# Design review: a minibinder against a DUF2188 protein

The target was a DUF2188 domain-containing protein from Actinomycetota, possibly a single domain of it. Its site combined a helix, acidic toward one end, with a short stretch of strand and the C-terminal loop.

Target sequence: MWHWTCHDESGAEVEAPDLVKGQSFPNQSDAETWLGQSWREIRDAGVASVSLHEQGRHVYGPMSLSPAQD

The 86-residue starting binder: DSLLQEIAFNRFIEKMEELVRTLKRDIRGMDEDEKREVYEEILEKVRQIFQRYIELFEKLGDEEMIQRVQQQFLFFIQKLAEILNQ

The two are predicted to dock like this:
Amino acid sequence: MWHWTCHDESGAEVEAPDLVKGQSFPNQSDAETWLGQSWREIRDAGVASVSLHEQGRHVYGPMSLSPAQD
Amino acid sequence: DSLLQEIAFNRFIEKMEELVRTLKRDIRGMDEDEKREVYEEILEKVRQIFQRYIELFEKLGDEEMIQRVQQQFLFFIQKLAEILNQ
Repeated sequence: MWHWTCHDESGAEVEAPDLVKGQSFPNQSDAETWLGQSWREIRDAGVASVSLHEQGRHVYGPMSLSPAQD
Repeated sequence: DSLLQEIAFNRFIEKMEELVRTLKRDIRGMDEDEKREVYEEILEKVRQIFQRYIELFEKLGDEEMIQRVQQQFLFFIQKLAEILNQ
């Protein structure tokens, strides 16, 4: 099962907002597709960056939710 | 931050843009299951290219470029998801 963790501007993990909380995915593509659809709402809920995990394994991140920025 | 790293970043963008165009072109006229199969192939290639350029800039120690590549990856997975759902 794949899921996203949420981080603040300092990089510290924060409690996921409701739209992220409890979301898990059977494969990496579903997790990435969902992020592509949802990242603006996740950012607007106060999340600065996200990291991808497969169960307990870190896959990549933190990845900033501000793609139009430097 | 050198000219060579900027050239590499632009090549990363060109590869990603080509994959977006390929998805748009290839899914025309397909049913939903066929679209999903093509989408999965394209997303895997996008992921592999992302990984390759992240590794390149990690070896060069260019943290700014790592962040730029990550930000663009987010933009491209957004674009691919939009195309799939249209």

Binder helix 2 faced target Q28 to T33 and Y60, while helix 3 lay between target L35 to R40 and the loop. Each trial mutated the best design so far, called the parent. All structures and effects on binding were computed, and none was tested experimentally.

## Helix 2 at the acidic patch

Trial 1 changed R to N at position 36 and L to Y at position 43, and the prediction was that binding fell sharply. Binder R36 had formed a salt bridge with target D30, and L43 had rested against target S29. The mutant could not be placed reliably, leaving the effects of lost charge and added bulk unresolved.

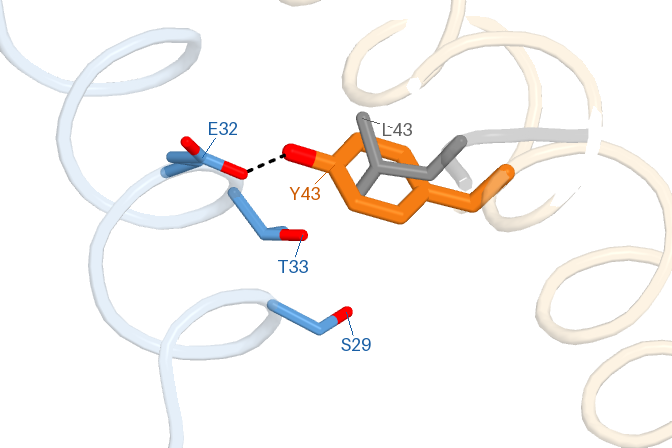
L to Y at position 43, with the old side chain gray, the new one orange and target S29, E32 and T33 blue. Here and below, any dashes link polar atoms that lie close in one sampled model; a bond that most other predictions lack is treated as absent in the text.

Against the parent, trial 2, L to K at position 43, greatly lowered predicted affinity. Yet the lysine added hydrogen bonds to target S29 and T33 and a salt bridge to E32. These may not have repaid the cost of stripping water from a charge where leucine had sat.

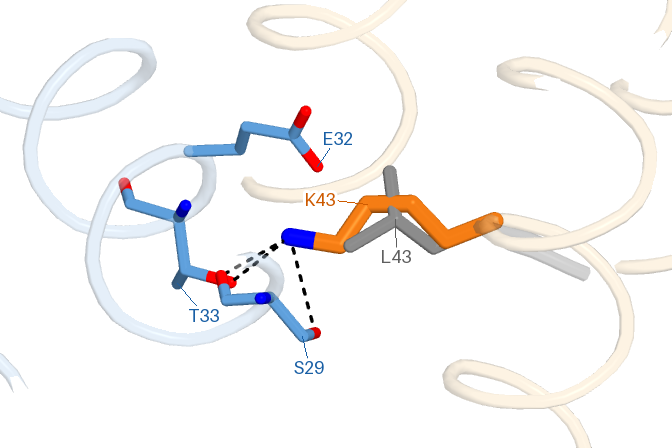
L to K at position 43, beside target S29, E32 and T33.

With R to K at position 47 installed, trial 3 gave a far inferior predicted binder. Arginine had touched target Q28, hydrogen-bonded to S29 and paired with E32, whereas lysine yielded no dependable pose. Charge was conserved, suggesting that arginine's reach or its broad hydrogen-bonding group mattered.

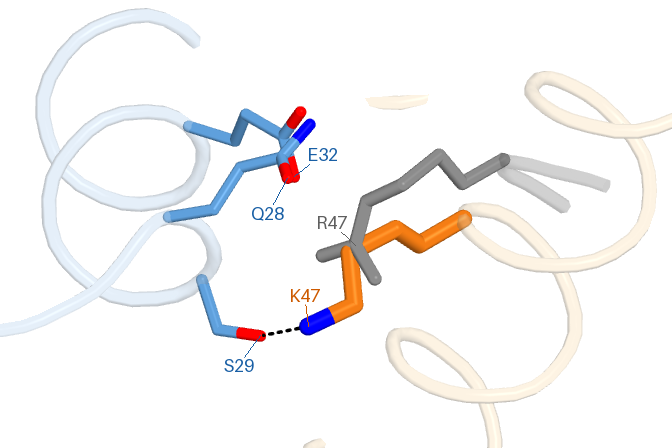
R to K at position 47, beside target Q28, S29 and E32.

## Helix 3 and the hydrophobic patch

After trial 4 changed Q to T at position 71, F to L at position 73 and F to V at position 75, the binder was expected to bind more loosely. L73 still met target Y60 and M63, but T71 gave up the packing against target P67, and V75 only grazed target A68. Smaller side chains perhaps filled the interface less well, though none was tested alone.

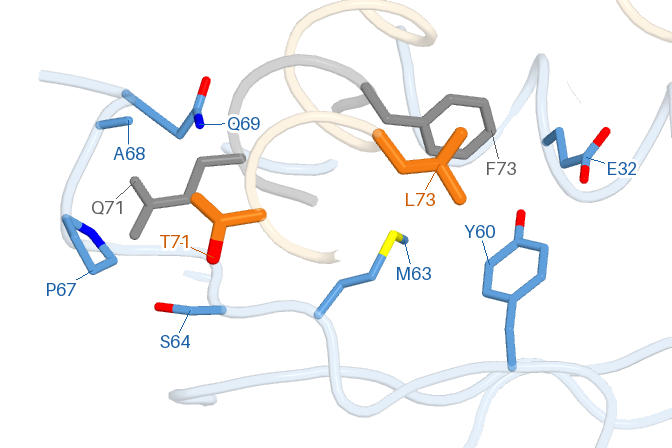
F to L at position 73 and Q to T at position 71, near target Y60, M63 and P67.

The computed call for trial 5, F to A at position 50, Q to S at position 70 and Q to M at position 78, was much weaker binding. A50, on helix 2, no longer reached target Y60, and S70 scarcely met target M63. M78 lay against target W39 without glutamine's hydrogen bonds to W39 and R40. Any of these losses could have contributed.

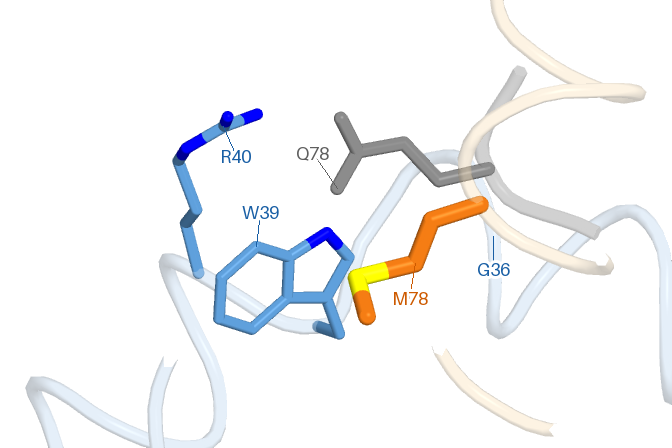
Q to M at position 78, beside target G36, W39 and R40.

Relative to the parent, trial 6, I to K at position 49, F to E at position 75 and Q to E at position 78, kept predicted affinity about level. K49 made no lasting contact, and E75 only brushed target P67. E78 kept the hydrogen bond to target W39 and formed a salt bridge with R40, apparently a fair substitute for glutamine. The mutations were not kept.

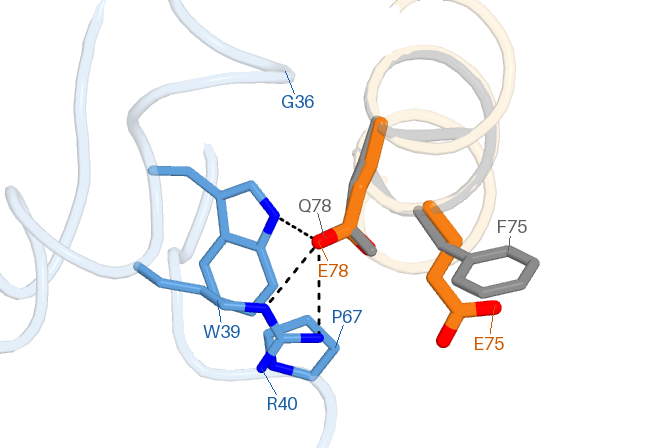
Q to E at position 78 and F to E at position 75, near target W39, R40 and P67.

Carrying L to N at position 74, the trial 7 design was predicted to be a far poorer binder. Leucine had nestled among target L35, W39, M63, L65 and P67, and no reliable complex emerged without it. A polar amide probably suited this hydrophobic hollow badly.

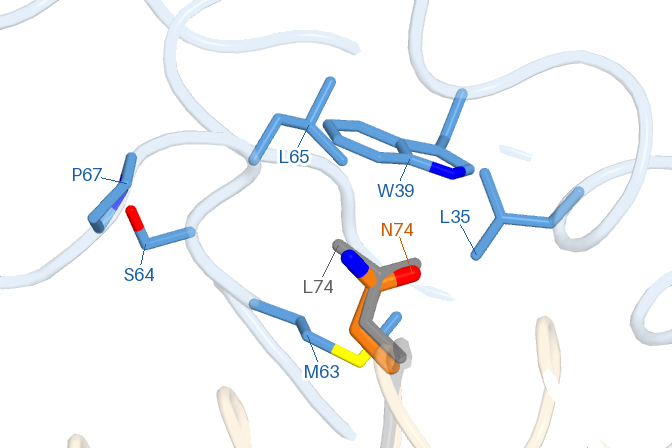
L to N at position 74, among target L35, W39, M63 and L65.

## Along the target's loop

After trial 8, E to K at position 64, the binder was expected to bind tighter, and it became the parent. Neither side chain steadily touched the target, although binder Q70 gained a hydrogen bond to the target S64 backbone. The contacts gave no clear explanation, but longer-range attraction to the acidic target was plausible.

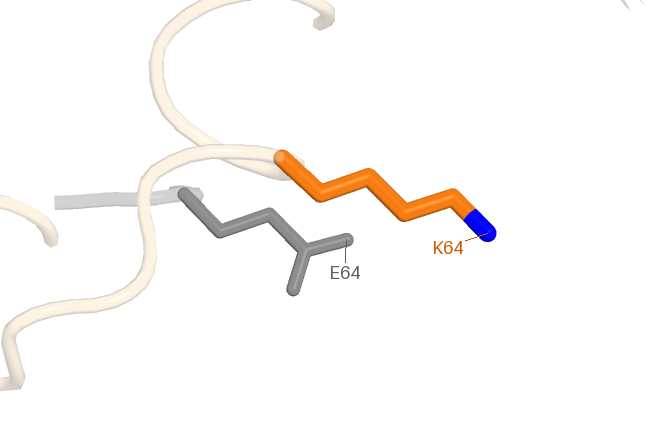
E to K at position 64, with no target residue close enough to draw.

For trial 9, Q to V at position 71, the prediction was that binding went down. Both residues lay against target P67, so the contacts did not explain it. Valine's lower helix propensity may have played a part.

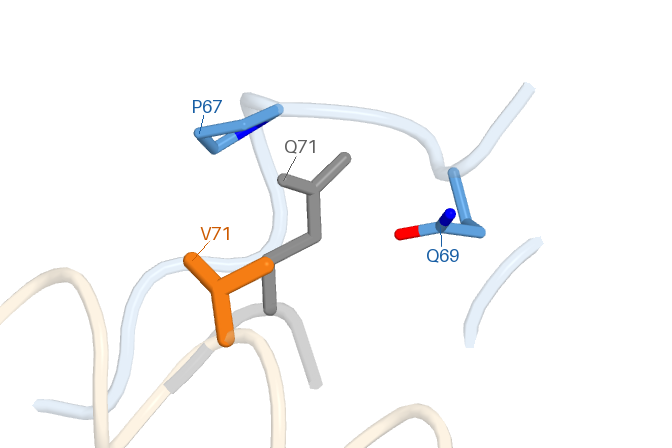
Q to V at position 71, beside target P67 and Q69.

With the parent as baseline, trial 10, Q to R at position 70, cut predicted affinity steeply. Arginine still touched target M63 and bonded to the P62 backbone, but lost the bond to the S64 backbone. Binder I77 and Q78 also came off target G36, hinting that the longer side chain shifted helix 3.

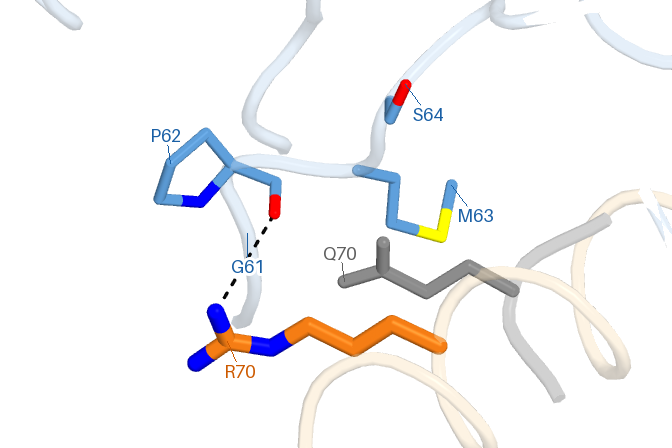
Q to R at position 70, beside target G61 to S64.

With L to P at position 74 in place, trial 11 was modelled as an inferior binder. Proline retained target W39 and L65 but lost L35 and M63. It probably underfilled the hollow and may also have distorted helix 3.

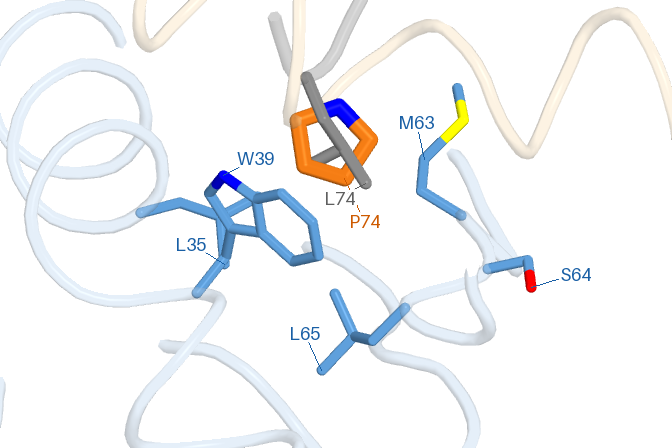
L to P at position 74, among target L35, W39, M63 and L65.

## Against the target's helix and strand

After L to N at position 43 in trial 12, the binder was predicted to hold more loosely. Hydrogen bonds to target S29 and E32 replaced leucine's packing against S29. As with lysine, extra polar contacts did not help, suggesting a preference for nonpolar packing despite the polar surroundings.

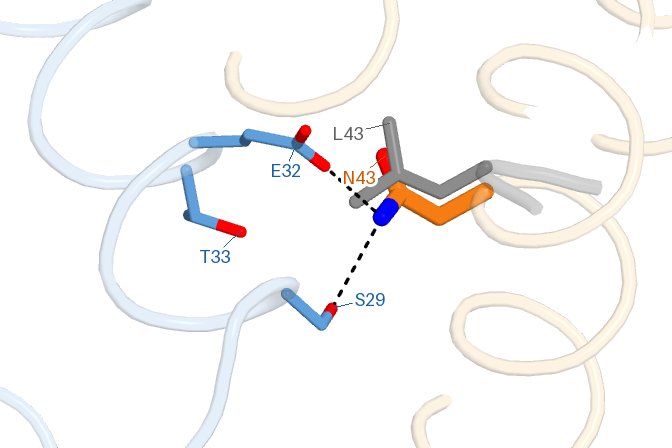
L to N at position 43, beside target S29, E32 and T33.

The computed call for trial 13, Q to M at position 51, was essentially flat binding, and the parent stayed. A glancing contact with target Y60 became one with V59, consistent with a position on the rim.

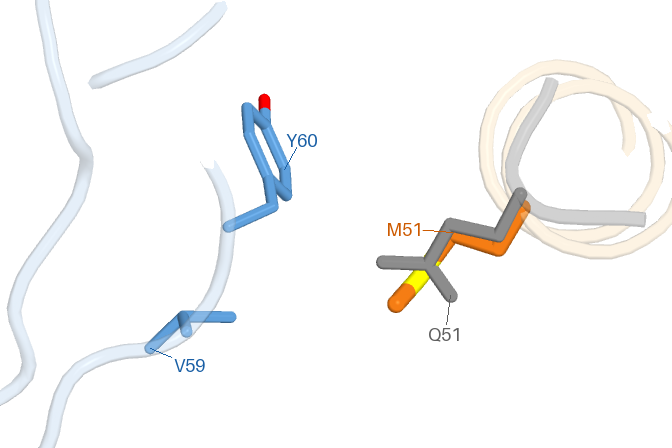
Q to M at position 51, near target V59 and Y60.

Compared with the parent, trial 14, Q to E at position 78 and A to V at position 81, left predicted affinity near baseline. E78 paired with target R40, and V81 pressed against target T33 and Q37, which alanine had only skimmed. Binder I77 lost target L35, perhaps offsetting those gains, and the pair was not kept.

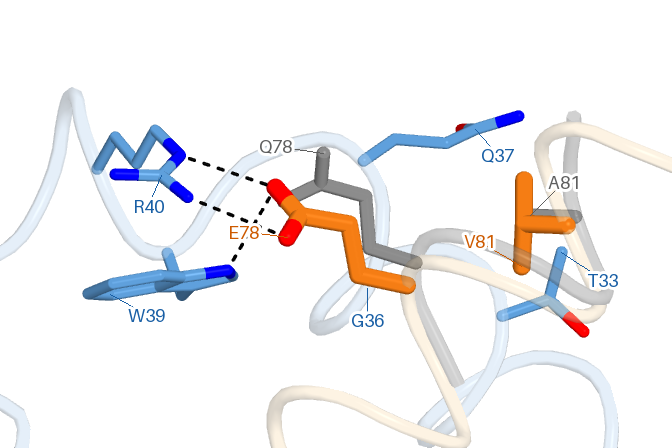
Q to E at position 78 and A to V at position 81, near target T33, Q37, W39 and R40.

With I to F at position 77 installed, trial 15 produced a poorer predicted binder. Isoleucine had fitted against target L35 and G36, whereas the ring lay against E32. The close approach that glycine allows probably left too little room for phenylalanine.

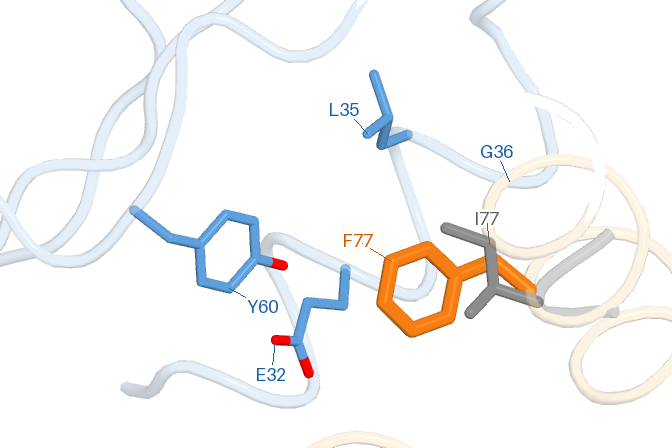
I to F at position 77, near target E32, L35 and G36.

After trial 16 changed D to K at position 33, R to K at position 36 and Q to E at position 78, the binder was expected to bind tighter, and all three were carried forward. K33 had no steady contact, K36 preserved the salt bridge to target D30, and E78 traded a hydrogen bond to target W39 for a salt bridge to R40. Earlier combinations containing E78 had been neutral, so the charge reversal at position 33 may have helped, but no variant isolated it.

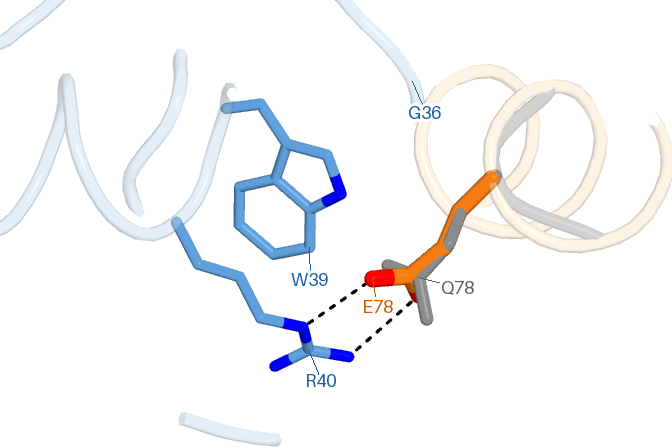
Q to E at position 78, beside target G36, W39 and R40.

## The loop and the adjoining hollow

For trial 17, Q to K at position 67 and Q to H at position 70, the prediction was that binding went up, and this design became the parent. K67 reached target A68, where glutamine had made no stable contact. H70 kept the contact with target M63 and the bond to the S64 backbone, though not the bond to P62. Either mutation could have supplied the gain.

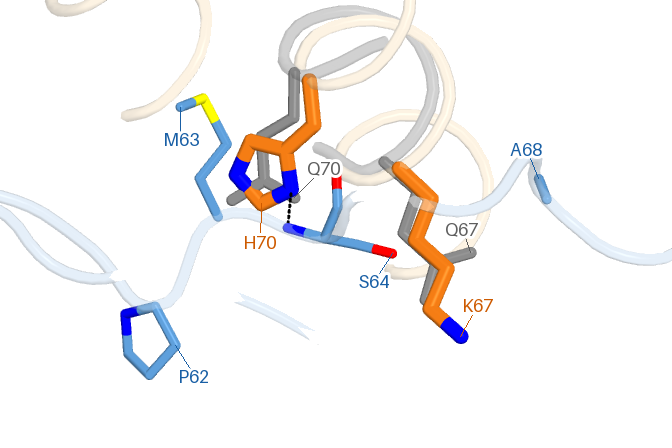
Q to H at position 70 and Q to K at position 67, near target M63, S64 and A68.

Against that parent, trial 18, K to R at position 64, R to K at position 68 and L to I at position 74, greatly reduced predicted affinity. R64 remained peripheral and K68 settled against target A68, while I74 kept target W39 and M63 but lost L35 and L65. Isoleucine's different branching was a plausible cause, given the earlier results at position 74, but it was not tested separately.

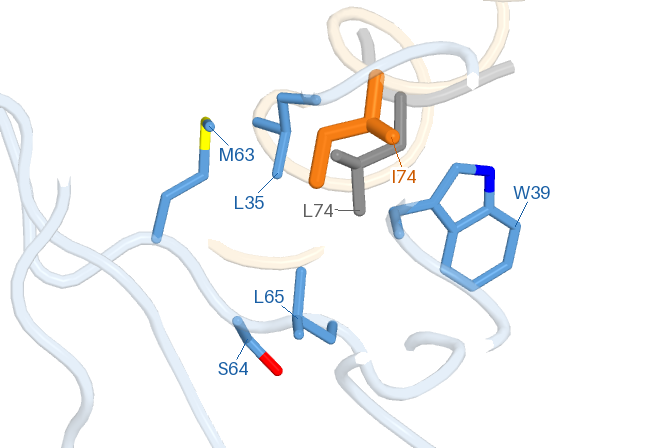
L to I at position 74, among target L35, W39, M63 and L65.

## The whole interface

The best design came from trial 17 and was predicted to bind far better than the start. It carried K33, K36, K64, K67, H70 and E78.

Final sequence: DSLLQEIAFNRFIEKMEELVRTLKRDIRGMDEKEKKEVYEEILEKVRQIFQRYIELFEKLGDEKMIKRVHQQFLFFIEKLAEILNQ

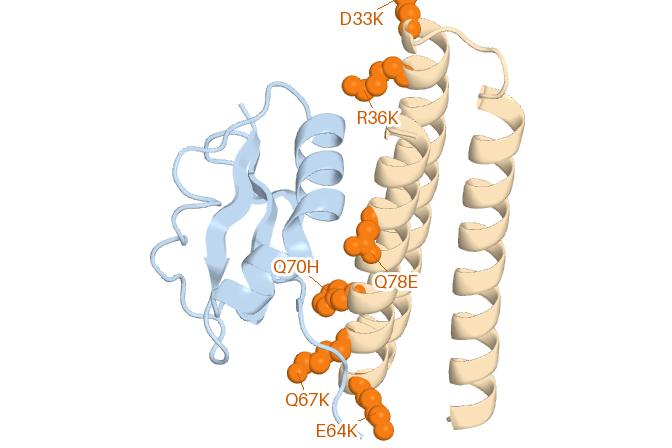
The final complex, with the target pale blue, the binder pale orange and side chains that differ from the start as orange spheres.

On helix 3, the predictions favored leucine at position 74 in the hollow formed by target L35, W39, M63 and L65, with isoleucine at 77 against target G36. Glutamine or glutamate at 78 suited target R40, while glutamine or histidine at 70 and glutamine at 71 suited the loop. On helix 2, they favored arginine at 47 for target E32, leucine at 43 against target S29, and a positive residue at 36 for target D30. Binder F50 and F73 seemed worth keeping, although both were changed only in combinations.

Every predicted gain included a new lysine at the periphery, though not every added lysine helped. The changes to avoid were polar residues at 43 or 74, proline and possibly isoleucine at 74, lysine at 47, arginine at 70, valine at 71 and phenylalanine at 77.